Side-chain replacements in a minibinder against a putative nitroreductase

The target is a putative NAD(P)H nitroreductase from a Steroidobacteraceae bacterium.

Target sequence: MELIEAIMTRSSAARLIEPGPGPEQLALMLEAAGRAPDHGRLKPWRLRVLDRAGRTGFLDALVEARRRRAPQATEEQLRAERDKNLRAPLLVVVGCVVQRDHPKVPEVEQILAAGAATQNLILSAHALGYATMWKTGPAAYDPAVKASVGLQADDHIVAIVHIGTREAREG

Starting binder sequence: DVKVLSSVETDKGKYTLLKTDKGLFLEDEDGKQRELASPSEKVNAIVLKKDGDRAYVIVDTSLEEIK

Modelled complex:
Amino acid sequence: MELIEAIMTRSSAARLIEPGPGPEQLALMLEAAGRAPDHGRLKPWRLRVLDRAGRTGFLDALVEARRRRAPQATEEQLRAERDKNLRAPLLVVVGCVVQRDHPKVPEVEQILAAGAATQNLILSAHALGYATMWKTGPAAYDPAVKASVGLQADDHIVAIVHIGTREAREG
Amino acid sequence: DVKVLSSVETDKGKYTLLKTDKGLFLEDEDGKQRELASPSEKVNAIVLKKDGDRAYVIVDTSLEEIK
């Protein structure tokens, strides 16, 4: 797929089903993310890839974060939180590790580099025939959710990218 | 000190991806650990993934099937 076509045809998908990217396609997508423009070549992004089998800890952390933030949440609401993050064949949690005292590169530029890496991930997925949804939400700011993907409390989660095959239904 | 980042189960057993003070490790079902990266290495992408009955690890751009 030509670059301009990929940019002009990319759209977020609400419903993502199997298949997700295979190992070689995933390696290519991660390499593409690493080509992001990056002032100082700091490579501040951290790409934490979760297939369905490997995301149990992350889902548990999301549910516990919801419980802390909304003590009145019903078990049904907590199950729904879990299920909507389980549906896609693949998640990529994009973290950003900021060097806050960097003498030349401000924090905002480091965060933007992680955002550029996220967009390259999304565009490369699209070029390979997959669809994505860039999500965040209150859970992305919870220290235990960050810890579940190997981030520190003062790191950022920039994106929770859902990846799979676009289902042709409109929800 | 030890964080389980992910795990996969195959016909050959369970593999677990660990982050520790001493680095990143792949652990097999018998508890044998292989170092994937030292704590001083900046690793921007780390993946443990199952595809069919096979398992794969990616460290940055290096893809390896676990045998």
């Amino acid at each position: 797929m030509e670059l301009i076509e990929a940019i002009m045809t990319r759209s977020s998908a609400a419903r993502l089903i199997e298949p997700g990217p295979g190992p070689e396609q995933l390696a290519l997508m991660l390499e593409a993310a690493g080509r992001a423009p990056d002032h100082g070549r700091l490579k501040p992004w951290r790409l934490r890839v979760l297939d369905r089998a490997g995301r149990t800890g992350f889902l548990d952390a999301l549910v516990e974060a919801r419980r802390r933030r909304a003590p009145q949440a019903t078990e049904e609401q907590l199950r729904a939180e879990r299920d909507k993050n389980l549906r896609a064949p693949l998640l990529v949690v994009v973290g950003c590790v900021v060097q806050r005292d960097h003498p030349k590169v401000p924090e905002v530029e480091q965060i933007l580099a992680a955002g550029a890496a996220t967009q390259n991930l999304i565009l490369s997925a699209h070029a390979l025939g997959y669809a994505t949804m860039w999500k965040t939400g209150p859970a992305a700011y919870d220290p235990a959710v960050k810890a579940s993907v190997g981030l520190q409390a003062d790191d950022h989660i920039v994106a929770i990218v859902h990846i799979g095959t676009r289902e042709a239904r409109e929800g | 000190d030890v964080k389980v980042l992910s795990s996969v189960e195959t016909d050959k057993g369970k593999y677990t991806l660990l982050k520790t003070d001493k680095g990143l490790f792949l652990e097999d079902e018998d508890g044998k650990q292989r170092e994937l990266a030292s704590p001083s290495e900046k690793v921007n992408a780390i993946v443990l993934k199952k595809d069919g009955d096979r398992a794969y690890v990616i460290v940055d751009t290096s893809l390896e099937e676990i045998k």

All structures and binding changes here come from a computer model that rates predicted interfaces, and none is measured.

The first mutant, I58L, underperforms the starting design in silico. The binder's I58 sits on a strand and rests against target L26, A27 and L30. With leucine, the model cannot place the binder reliably, which suggests that this hydrophobic patch is sensitive to side-chain shape.

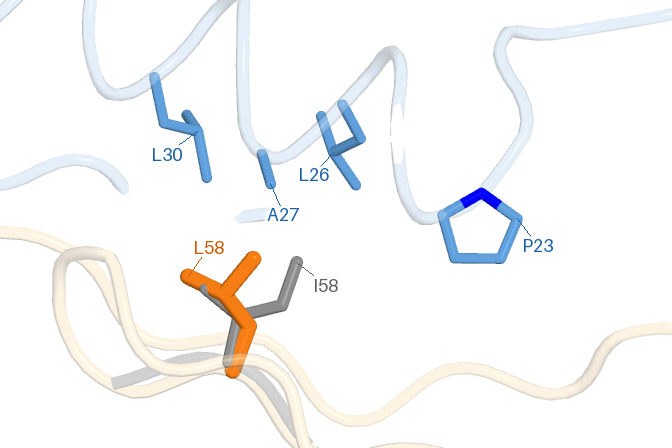
I58L beside target P23, L26, A27 and L30, with the old side chain gray, the new one orange and target residues blue. Here and below, any dashes link polar atoms that lie close in one sampled model; a bond that most other predictions lack is treated as absent in the text.

K3Y leaves predicted binding about the same. Lysine on the binder's first strand only grazes target A147, whereas tyrosine packs against it. An added contact need not bring a gain, and the starting design stays.

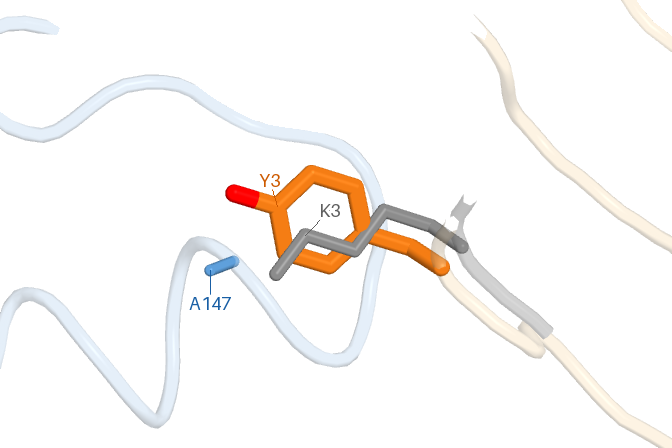
K3Y near target A147.

L5I/I58L is predicted to bind worse and yields no dependable complex. The binder's L5 originally lies at the fringe of target L50, G54, V149 and G150. Since I58L is unfavorable by itself, we learn little about L5I.

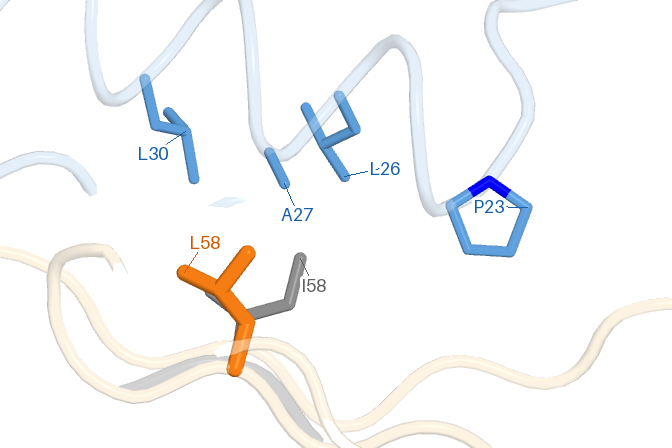
The I58L replacement with target P23, L26, A27 and L30.

L5D/K50E is inferior to the starting design by the score, and its placement is uncertain. The binder's L5 and K50 had only marginal contacts, the latter with target D51. A carboxylate could be unwelcome in the largely nonpolar surroundings of position 5, or be repelled by that aspartate at position 50, but the two effects cannot be separated.

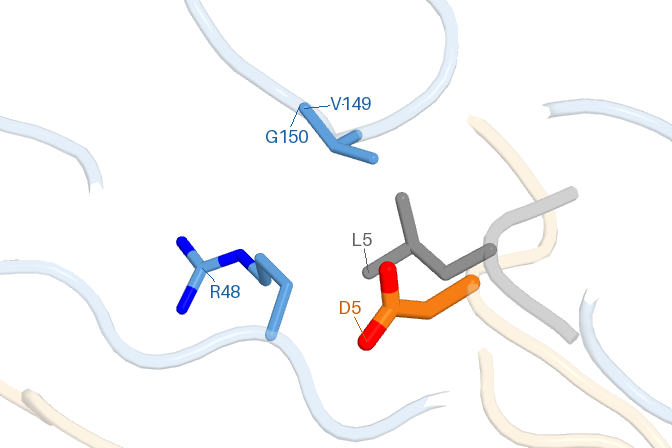
L5D near target R48, V149 and G150.

I46F/L63A is expected to reduce affinity sharply. In the starting design, binder I46 lies against target R48, and binder L63 covers target P23 and E24. One side chain grows while the other shrinks, and without a credible structure we cannot apportion the loss.

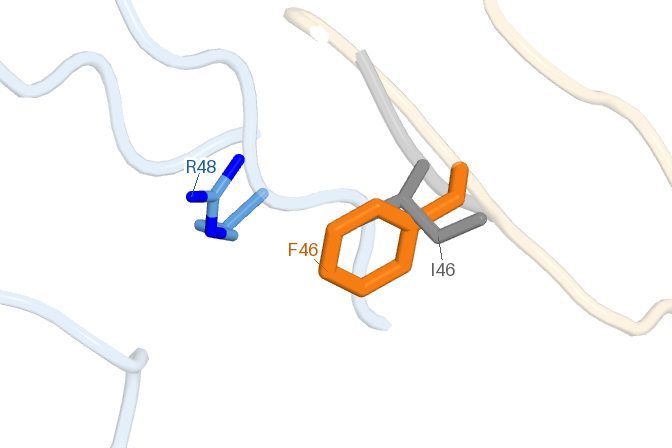
I46F beside target R48.

K49M outperforms the starting design in silico and becomes the best design so far. Lysine, on the binder's fifth strand, touched target G22, while methionine reaches P23 and L26. A flexible, uncharged chain probably suits these nonpolar helix residues better. Elsewhere, binder L5 now meets target R48, and binder K19 no longer sits close to that like charge.

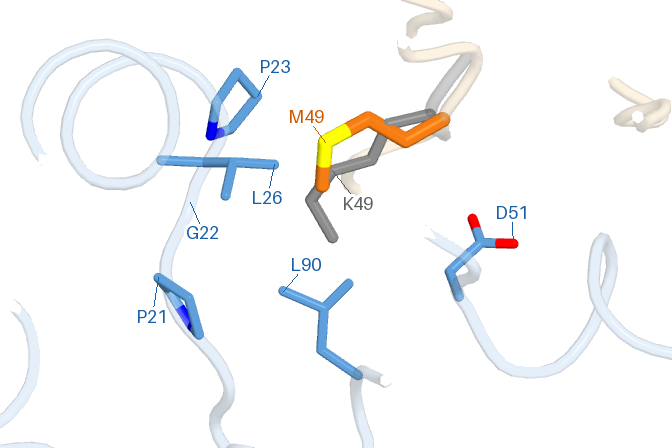
K49M among target P21, G22, P23, L26, D51 and L90.

Added to this design, A45D is predicted to bind worse. Alanine packed against target L30 and L47. Aspartate gives up L30, but touches R46 and L47, hydrogen-bonds to the L47 backbone and forms a salt bridge with R48. Binder L5, K19 and K42 all lose contacts. The new polar interactions apparently do not repay those losses and the cost of putting a charge near leucines.

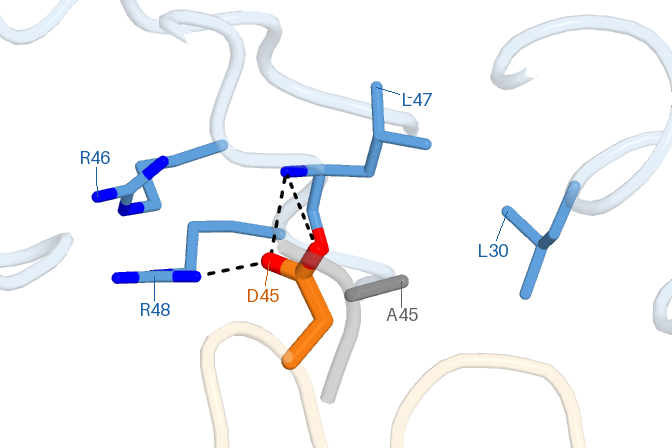
A45D with target L30, R46, L47 and R48.

L63Y falls far below the best design so far by the score. Leucine, on the binder's seventh strand, contacts both target P23 and E24, but tyrosine keeps only E24. The larger ring may fit poorly over the proline at the start of this helix.

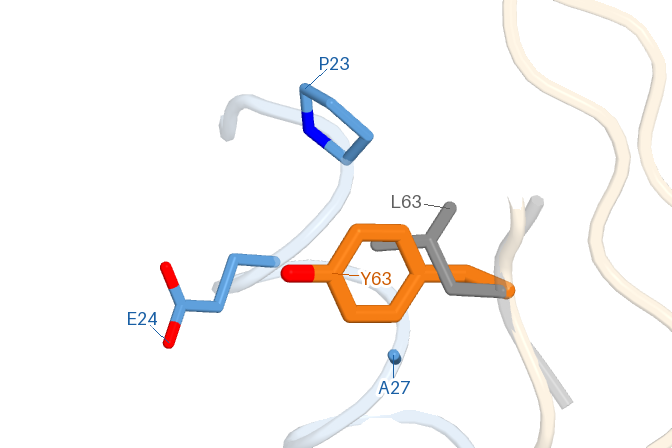
L63Y near target P23, E24 and A27.

V43K/A45L underperforms by a wide margin in silico, with no trustworthy binding arrangement. Binder V43, in a loop, only brushed target R46. Lysine there might be repelled by the nearby arginines, or leucine might crowd the space that alanine fills against target L30 and L47.

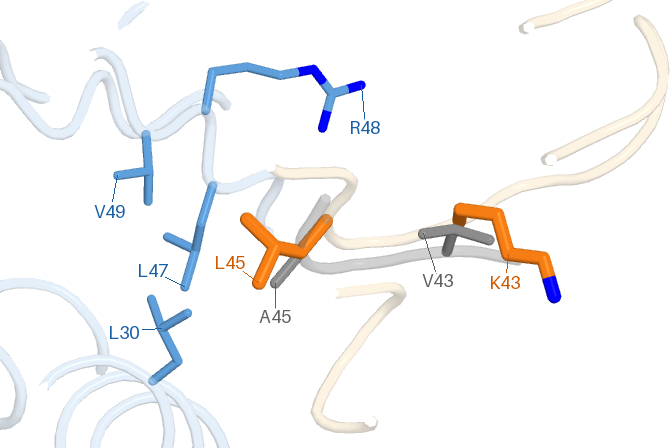
V43K/A45L beside target L30, L47, R48 and V49.

L63A on its own is expected to reduce affinity. Alanine makes no lasting contact with the target, and binder I58 also loses target A27 and L30, while binder L5 leaves R48. With both a smaller and a larger residue faring worse, leucine seems well sized to support this part of the interface.

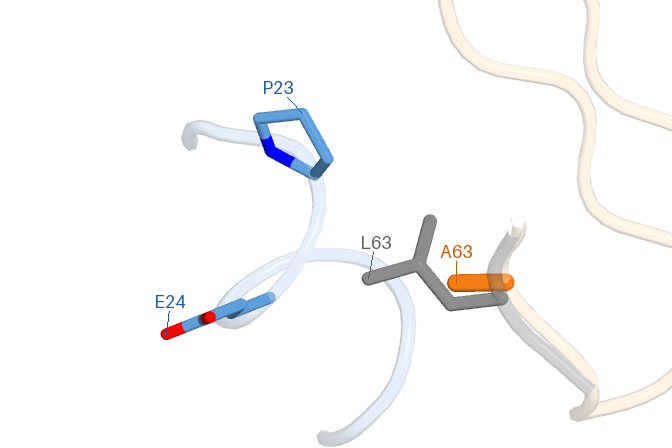
L63A near target P23 and E24.

K19R makes no appreciable difference to the score and is not kept. Lysine on the binder's second strand hydrogen-bonds to the backbone of target G150. Arginine loses that bond and approaches the like charge of target R48, which binder I46 stops packing against. These changes look unfavorable, so the contacts do not explain the neutral result.

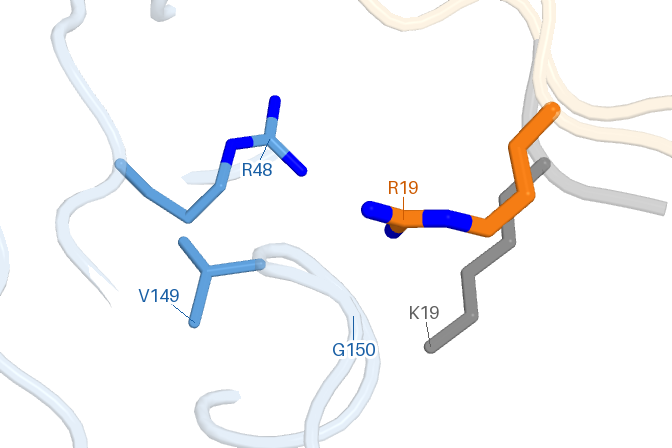
K19R with target R48, V149 and G150.

Y56E is predicted to bind much worse, and the model finds no convincing complex. The tyrosine, on the binder's sixth strand, lies against target P23. Aromatic rings pack well on proline, and a charged glutamate is probably a poor substitute for that surface.

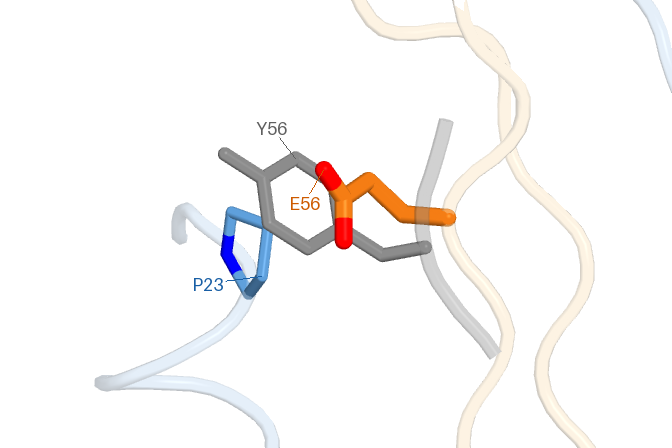
Y56E beside target P23.

A45I/M49F is markedly inferior by the score, again without a reliable structure. Both replacements add bulk at hydrophobic contacts, position 45 facing target L30 and L47, and position 49 facing P23 and L26. Crowding is plausible at either, though neither can be singled out.

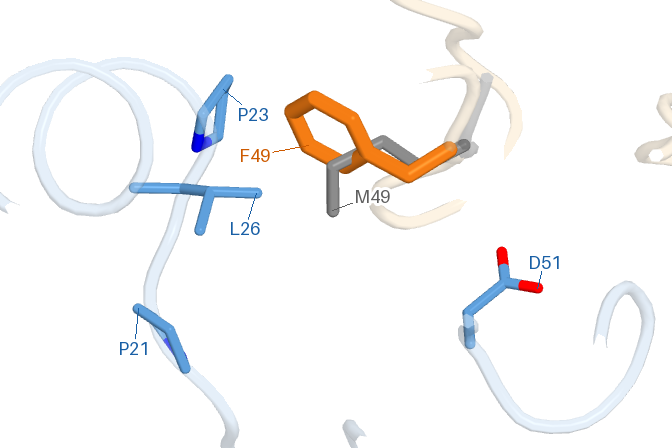
The M49F replacement among target P21, P23, L26 and D51.

I46L is expected to enhance affinity, and it joins K49M in the best design so far. Like isoleucine, leucine packs on target R48 and pairs its backbone with L47, but the pairing now extends to V49. Binder S7 gains a backbone hydrogen bond with target G54, and the backbone of binder V43 bonds to R48. Binder L5 shifts from target R48 to V149, while binder T61 leaves E31. Moving the side-chain branch away from the backbone may let the two strands align more closely.

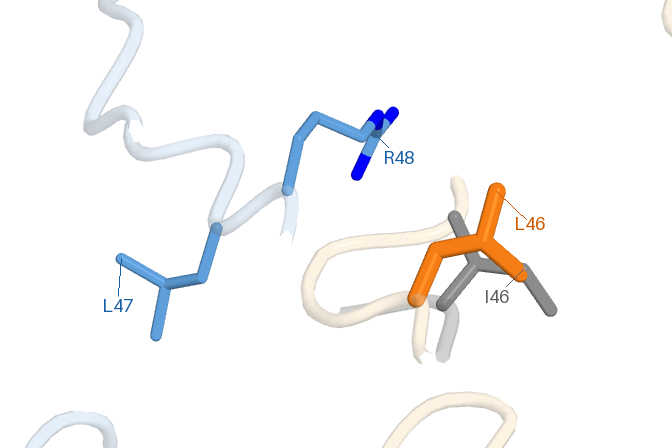
I46L with target L47 and R48.

K3I/K42Q is superior to that design by the score, and both replacements are carried forward. Isoleucine at position 3 packs on target S148, where lysine only skimmed A147. Glutamine in the binder's loop retains the contact with target R46 and adds hydrogen bonds to the backbone of L42 and K43. Removing a positive charge near target K43 and R46 could also help, but the credit belongs to the pair.

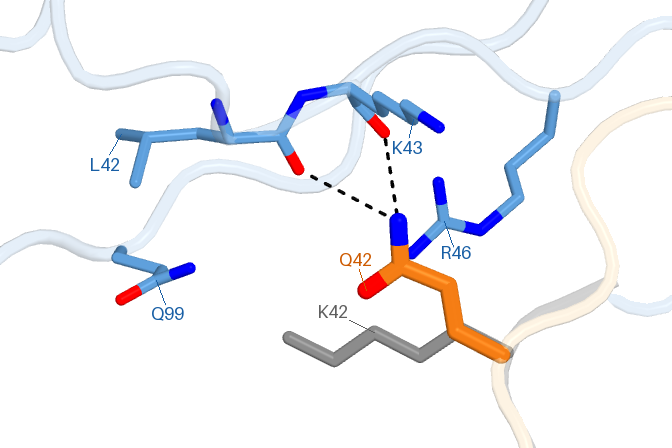
The K42Q replacement near target L42, K43, R46 and Q99.

N44F/L46I underperforms the new best design in silico. Binder N44 hydrogen-bonded to the backbone of target K43 and W45. Phenylalanine cannot do so and instead leans on K43 and R46, while neighboring binder Q42 loses its contacts. Restoring isoleucine at 46 removes the pairing with target V49 and undoes an earlier gain, so the phenylalanine may not be solely responsible.

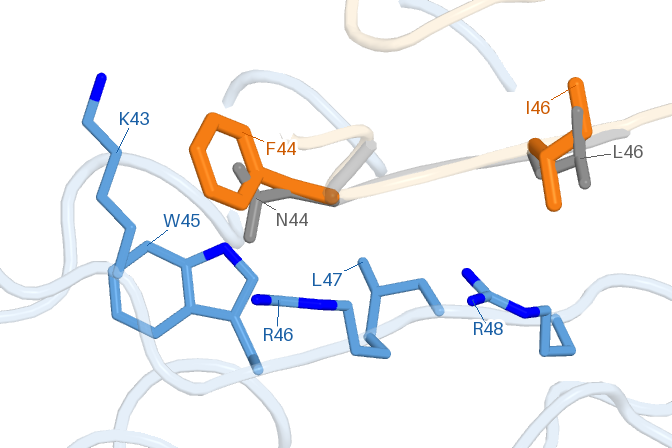
N44F/L46I with target K43, W45, R46, L47 and R48.

S6A/M49K is predicted to bind worse. Alanine largely loses the contact that serine made with target G54. Lysine at 49 leaves target P23 and L26 for G22 and D51. This agrees with the earlier advantage of methionine, although S6A may contribute too.

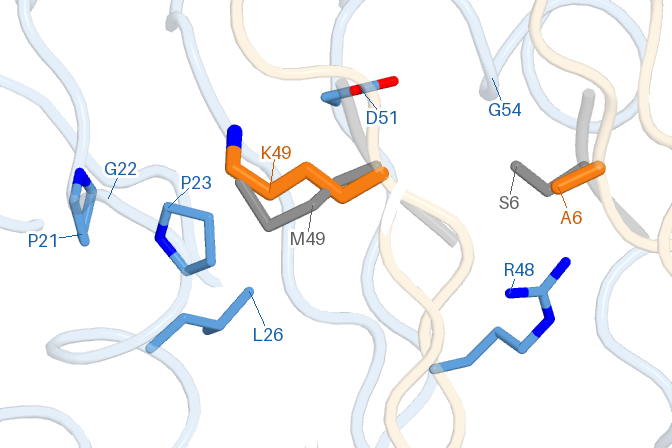
S6A/M49K near target P21, G22, P23, L26, R48, D51 and G54.

V43P performs about as well as the best design so far in silico and is not retained. Proline preserves this loop position's backbone hydrogen bond to target R48. Binder Q42 trades its bonds to the target backbone for one to R46, and binder A45 loses its packing on L47. The loop seems to tolerate some rearrangement.

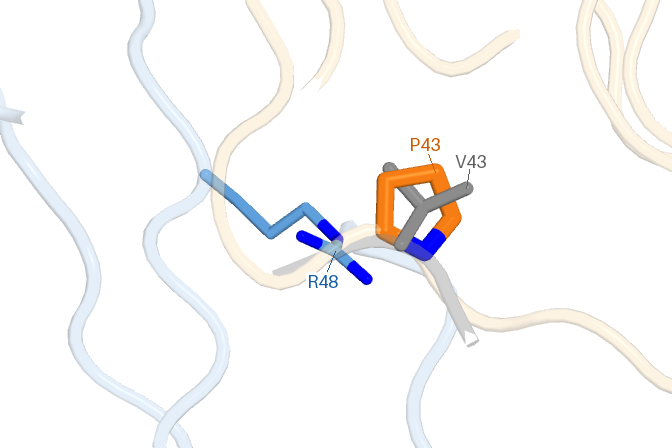
V43P beside target R48.

T61M leaves expected affinity essentially unchanged and is set aside. Threonine in this binder loop has no persistent target contact, whereas methionine reaches E31. Touching that polar side chain appears to be worth little.

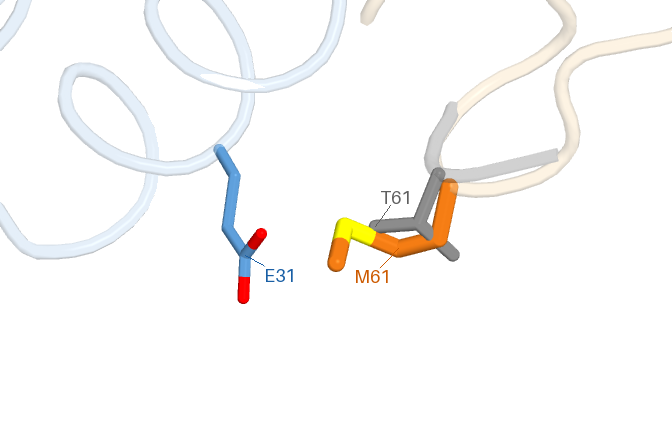
T61M near target E31.

The best design overall carries K3I/K42Q/I46L/K49M. It is predicted to bind far better than the starting design, and its interface is modelled with confidence.

Final binder sequence: DVIVLSSVETDKGKYTLLKTDKGLFLEDEDGKQRELASPSEQVNALVLMKDGDRAYVIVDTSLEEIK

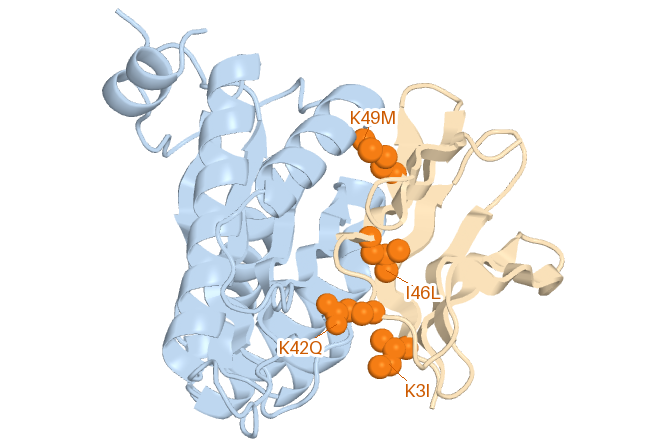
The final complex, with the target pale blue, the binder pale orange and side chains that differ from the start as orange spheres.

The predictions favor a binder that pairs a strand with target L47 and V49 and covers the adjacent hydrophobic helix face at P23, L26, A27 and L30. Along the binder's strand, they favor small alanine at 45, leucine over isoleucine at 46, and methionine over lysine at 49. The untested V47 also packs there, on target L26 and V49. The rest of the helix cover comes from an aromatic Y56, the branched shape of I58 and a medium-sized L63.

At the edges, the best design uses neutral amides, Q42 and N44, to hydrogen-bond to the target backbone between L42 and W45, and nonpolar I3 and L5 against target S148 and V149, although support for these comes only from combined replacements. The predictions argue against an acidic residue at binder position 45 or 56, leucine at 58, and either alanine or tyrosine at 63. Extra bulk at 45, 46 or 49 is suspect, though it was tried only in double mutants. A new salt bridge or peripheral contact is no assurance of better predicted binding, especially when it costs hydrophobic packing.